Substitutions in a nanobody designed against an Acetobacteraceae response regulator

The target is a DNA-binding response regulator from Acetobacteraceae, or possibly one domain of it: MTSGRHILLVEDESAIADLICTALEASDLRVTACAGVQPALETVELGPIALAIVDLSLPDGPPDRLIARLKAGGVPLIAISGDPAGLAALAPIPTLEKPFRIRALMDLVHTTLDGAAG

The starting nanobody, numbered sequentially along its chain, is: EVQLVESGGGLVQPGGSLRLSCAASGFDIIVSENSWVRQAPGKGLEWIGRIDFRGITEYNPSLKSLVTISRDNSKNTLYLQMNSLRAEDTATYYCAKEELVVLPGTIGPGGIEYWGQGTTVTVSS

Folding the sequences together gives this model.
Amino acid sequence: MTSGRHILLVEDESAIADLICTALEASDLRVTACAGVQPALETVELGPIALAIVDLSLPDGPPDRLIARLKAGGVPLIAISGDPAGLAALAPIPTLEKPFRIRALMDLVHTTLDGAAG
Amino acid sequence: EVQLVESGGGLVQPGGSLRLSCAASGFDIIVSENSWVRQAPGKGLEWIGRIDFRGITEYNPSLKSLVTISRDNSKNTLYLQMNSLRAEDTATYYCAKEELVVLPGTIGPGGIEYWGQGTTVTVSS
Repeated sequence: MTSGRHILLVEDESAIADLICTALEASDLRVTACAGVQPALETVELGPIALAIVDLSLPDGPPDRLIARLKAGGVPLIAISGDPAGLAALAPIPTLEKPFRIRALMDLVHTTLDGAAG
Repeated sequence: EVQLVESGGGLVQPGGSLRLSCAASGFDIIVSENSWVRQAPGKGLEWIGRIDFRGITEYNPSLKSLVTISRDNSKNTLYLQMNSLRAEDTATYYCAKEELVVLPGTIGPGGIEYWGQGTTVTVSS
């Protein structure tokens, strides 16, 4: 089960999504990548999500609805943005400001999943 | 801890071929960019090429016809195939791990973080 924990990644830039998916799968995590808010919302309805990684810059608008839905479901979140103001508004949600090293994201993922294990 | 260990160097005749290996530990090569670099005796470092996390390669144009970079993800190992070797290819060959940085809208290099110890190739009659 831990080697199948399901991560939702919401990121519209395919190169970034490919890297993050590759890193997550190397850690034996199952990942669904969505390029926007609407497909992410649909994914949340299909089954349990252990952690969501959400880029705040998405083509179908800000992810406020998605973040609210994830919080309501008790789903741990990590937010990613190139805009520090947008990240600051989400405290105390764990955040990463672009630019960041892929190692930093993976450390945060593991810390967040370990804290959520119960 | 991150380690890179090169092997496969040695003496080879001109026109010969050689495959170098770089065994990686402490990270998965599939979430990394990795480079091969060489240093001829008394010379500076010369970049050979890199392989990104997707497996896409980029080569120094002056060496492109001589070299092929590949990897075996199941062995966490990088390779440098060298063909048609000449005396000028005598050098110590290093593999290196580059940082991957997520930027707004793209991925970019973060610079070389770690180097291997190197393996020496001598091309001589």

All structures and binding changes here come from a model's predictions of each variant's interface, not from measurement.

The first trial makes the CDR3 substitution L100Y, which is favored by the calculation. Leucine lies against target L19 and forms a backbone hydrogen bond with target I102. Tyrosine keeps both interactions and also packs against I102, while binder E99 gains packing against target R103. The larger ring probably covers more of this hydrophobic surface. The variant becomes the parent sequence, on which further substitutions are made.

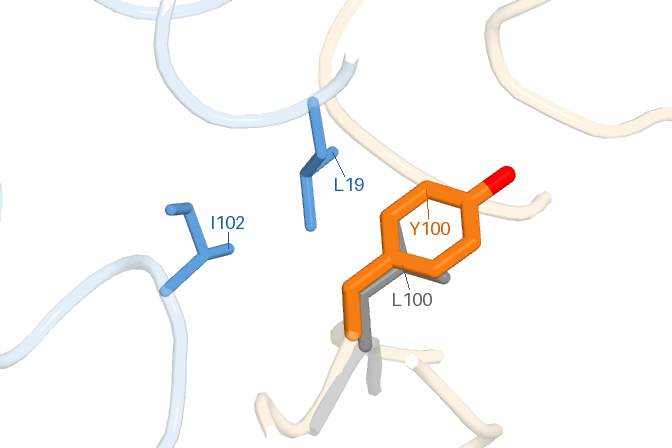
L100Y beside target L19 and I102, with the old side chain gray, the new one orange and target residues blue. Each close-up shows one of several predicted models, with close polar atoms joined by dashes; a bond that most other predictions lack is treated as absent in the text.

V102T, also in CDR3, ranks far worse than the parent sequence. Valine sits against target I16, K98 and F100, with its backbone hydrogen-bonded to that of F100. With threonine, no reliable binding arrangement is predicted. The two side chains are similar in size, so the likely cost is a hydroxyl group in largely nonpolar surroundings.

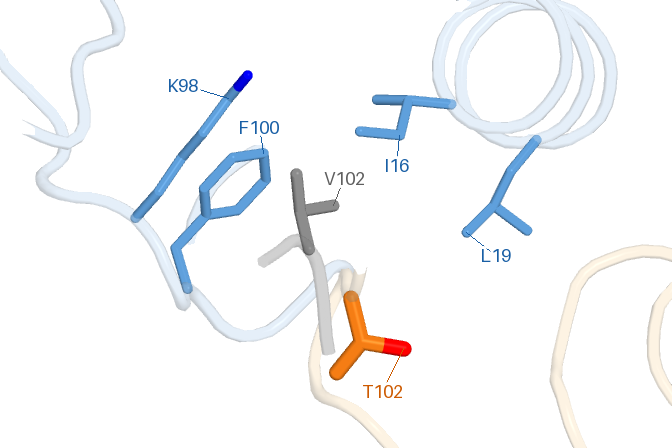
V102T with target I16, L19, K98 and F100.

In CDR1, D28N ranks better and is carried forward. Aspartate and asparagine both only graze target A26, so the contacts do not explain why removing the negative charge helps.

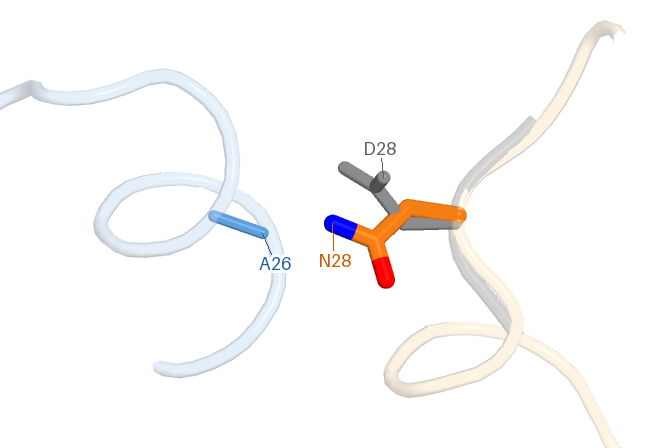
D28N beside target A26.

The CDR2 substitution F53V is strongly disfavored by the calculation. Phenylalanine spans D18, L19 and T22 on a target helix, whereas valine reaches only L19 and T22. The short, branched side chain appears unable to replace the broad face of the ring.

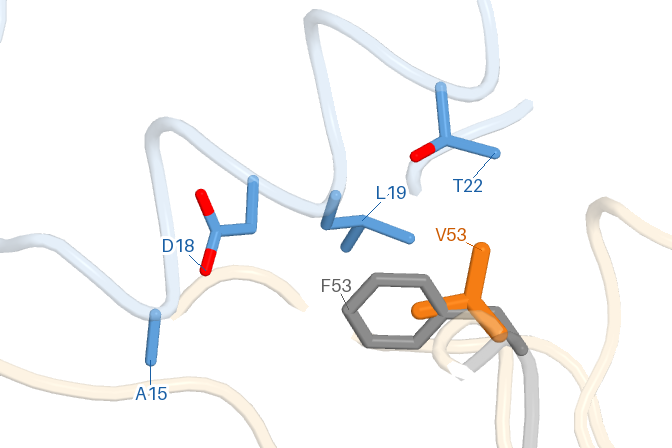
F53V with target A15, D18, L19 and T22.

The next trial combines F27W in CDR1 with E113I in CDR3, and the pair ranks better. Phenylalanine has no consistent target contact, but tryptophan rests against target I102 and R103. Isoleucine gives up the glutamate's salt bridge to R103 and finds no steady partner. Elsewhere, binder K97 no longer lies near the like charge of target R103, and binder E99 loses its packing against target R101 and a hydrogen bond to the R103 backbone. New aromatic packing and reduced repulsion may outweigh the losses, although neither substitution is tested alone. Both enter the parent sequence.

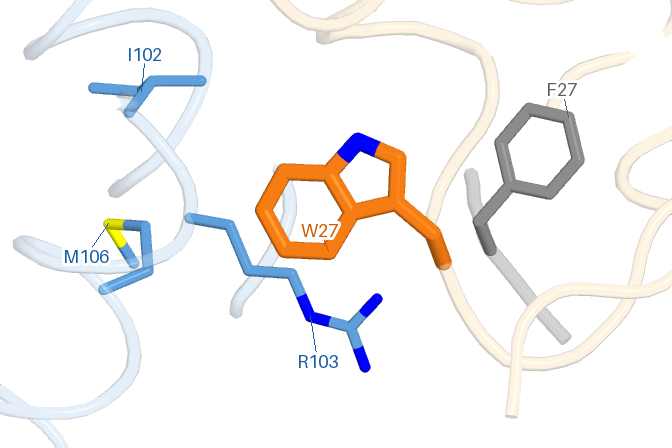
F27W with target I102, R103 and M106.

Together, G26S in CDR1 and R54N in CDR2 rank worse. The glycine backbone hydrogen-bonds to target R103 and the arginine forms a salt bridge with target D18, while neither replacement keeps a steady contact. Binder E99 and I112 gain packing against target R101, apparently too little to compensate. The decline could stem from either substitution or both.

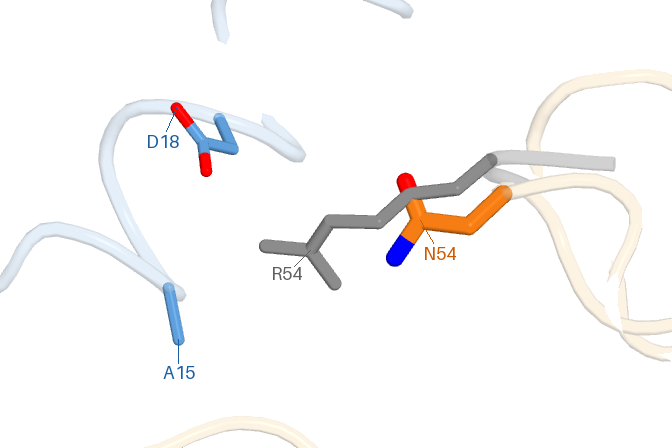
R54N with target A15 and D18.

Back in CDR3, Y100D ranks far below the parent sequence. Tyrosine covers target L19 and pairs its backbone with target I102, but the aspartate variant cannot be placed on the target with confidence. Since leucine and tyrosine are both accommodated, a short, charged side chain is probably a poor match for this hydrophobic patch.

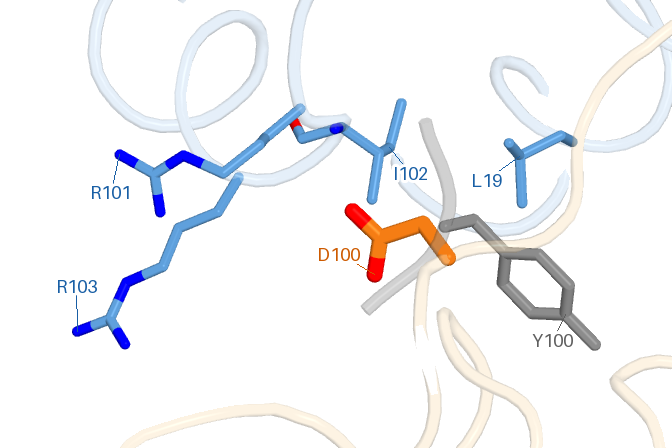
Y100D laid onto the parent's pose, with target L19, R101, I102 and R103.

The calculation also strongly disfavors the neighboring substitution E99R. Glutamate forms a salt bridge with target R101, and the arginine variant yields no dependable model of the complex. Reversing the charge would be expected to turn attraction into repulsion near target R101 and R103.

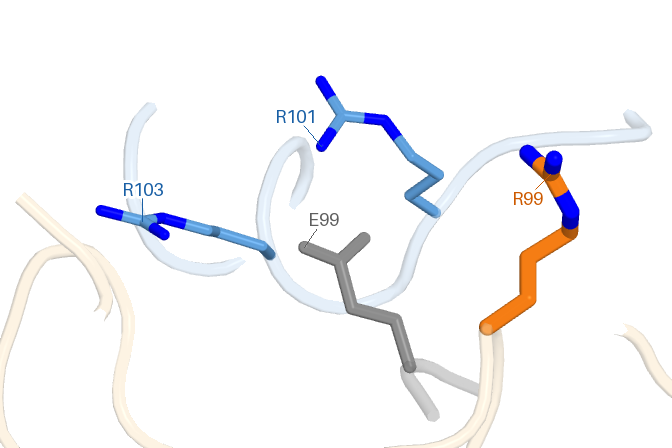
E99R laid onto the parent's pose, with target R101 and R103.

I30L, in CDR1, leaves the ranking about the same and is not retained. Isoleucine packs against target T22, while leucine only brushes T22 and A26. Close packing at this position therefore seems to contribute little.

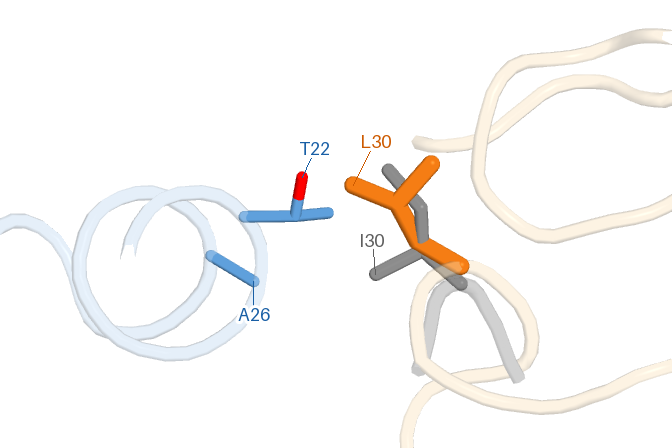
I30L with target T22 and A26.

With I107W in CDR3, the ranking is again essentially unchanged, and the parent sequence stands. Isoleucine meets target A15, I16 and L19, and tryptophan keeps A15 and L19. The site evidently has room for a large ring, whose extra surface may make up for the lost I16 contact.

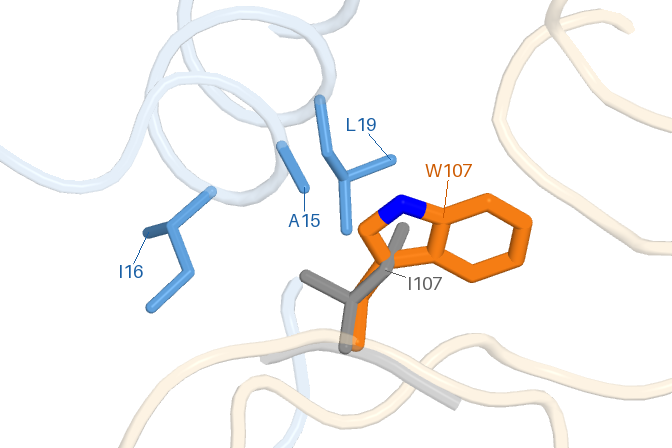
I107W with target A15, I16 and L19.

At the same position, I107L is disfavored by the calculation. Leucine touches target A15, I16 and L19 just as isoleucine does, so the contacts offer no explanation. Taken with the tryptophan result, this suggests that hydrophobic character alone does not determine the fit.

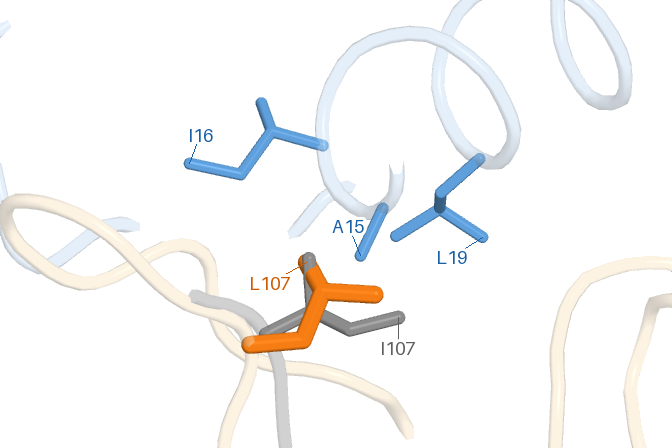
I107L with target A15, I16 and L19.

When I107L is paired with N28F in CDR1, the variant ranks about level with the parent sequence. Phenylalanine packs against target A26, which asparagine scarcely reaches, and leucine again preserves the contacts of isoleucine. Binder V31 and L103 gain contact with target I102 and P99, respectively, while binder F53 loses target T22. Because I107L alone ranks worse, N28F appears to offset its cost, though it is not tested on its own. Neither substitution is kept.

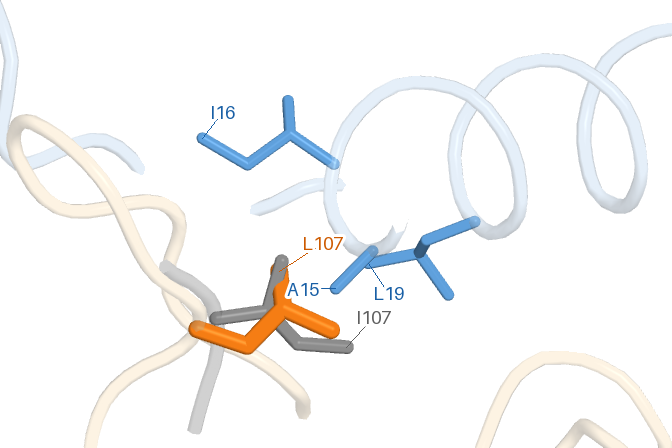
I107L in the paired variant, with target A15, I16 and L19.

V101P, in CDR3, ranks far worse. Valine rests against target P99, and with proline the prediction settles on no credible complex. The position lies between binder Y100 and V102, both hydrogen-bonded to the target backbone. Proline restricts backbone geometry and may distort this paired stretch.

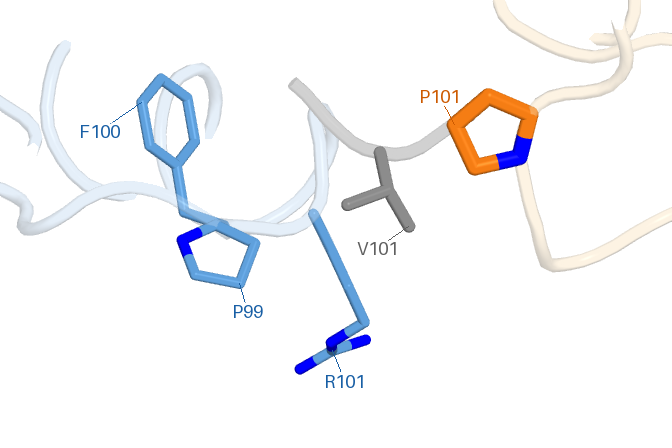
V101P laid onto the parent's pose, with target P99, F100 and R101.

One residue along, V102Q is heavily disfavored by the calculation. Whereas valine nestles among target I16, K98 and F100, the glutamine variant has no trustworthy placement. Glutamine is longer than valine, but the similar result with threonine points to polarity as the shared problem.

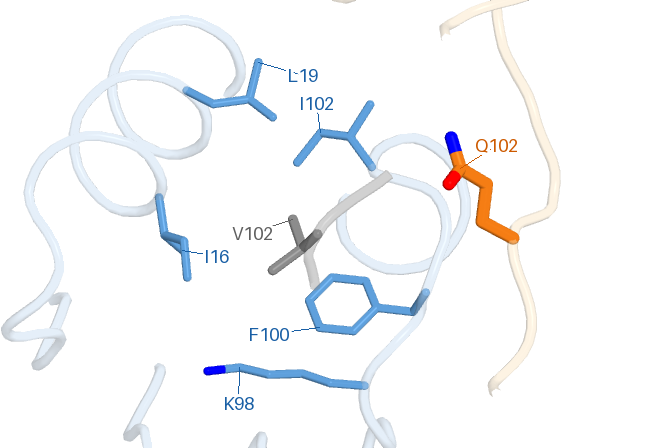
V102Q laid onto the parent's pose, with target I16, L19, K98, F100 and I102.

In CDR2, F53Q ranks far worse than the parent sequence. The ring's packing against target D18, L19 and T22 gives way to glancing contact with L19 and T22, although binder V101 gains contact with target R101. As with valine at position 53, the loss of a broad nonpolar face is the likely cause.

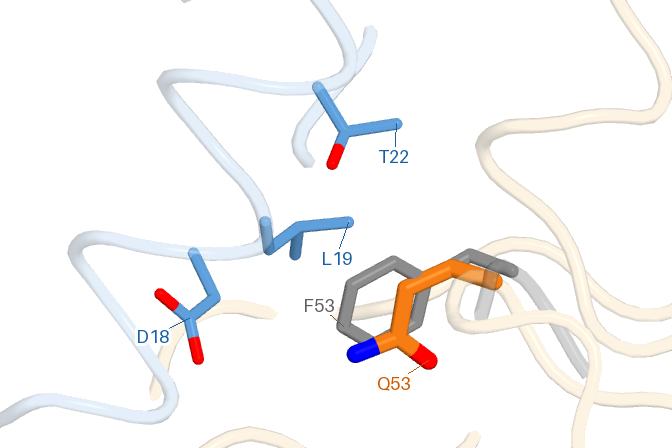
F53Q with target D18, L19 and T22.

The best design overall carries F27W, D28N, L100Y and E113I. It ranks far better than the starting nanobody, and its interface is predicted with moderate confidence.

Its sequence is: EVQLVESGGGLVQPGGSLRLSCAASGWNIIVSENSWVRQAPGKGLEWIGRIDFRGITEYNPSLKSLVTISRDNSKNTLYLQMNSLRAEDTATYYCAKEEYVVLPGTIGPGGIIYWGQGTTVTVSS

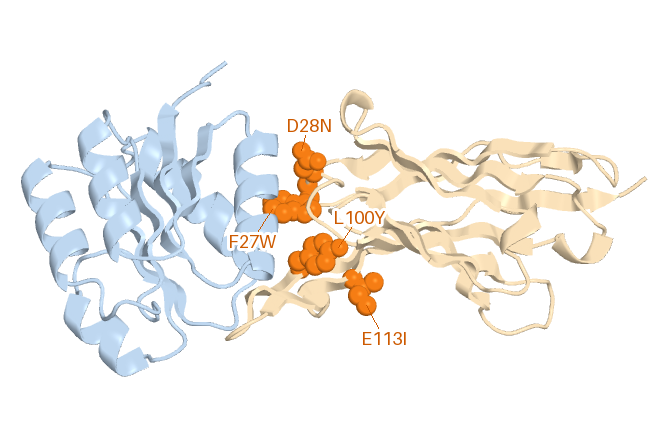
The final complex, with the target pale blue, the binder pale orange and side chains that differ from the start as orange spheres.

The predictions favor a binder whose CDR3 runs along target residues 98 to 102 and hydrogen-bonds to their backbone. In that stretch of the binder, they favor glutamate at 99 opposite target R101, tyrosine at 100 over target L19, a residue such as valine at 101 that permits backbone pairing, and a nonpolar valine at 102 against target I16 and F100. On the target helix bearing L19, they favor an aromatic ring at binder position 53 and isoleucine or tryptophan, rather than leucine, at 107.

Binder W27 against target I102 and R103, binder G26 beside target R103, and binder R54 opposite target D18 also belong to the favored interface, although each is tested only within a pair. Binder position 28 ranks better with asparagine than with aspartate, and position 30 accepts either isoleucine or leucine. The changes to avoid, as most damaging to predicted binding, are a positive charge at binder position 99, aspartate at 100, proline at 101, a polar side chain at 102 and loss of the ring at 53.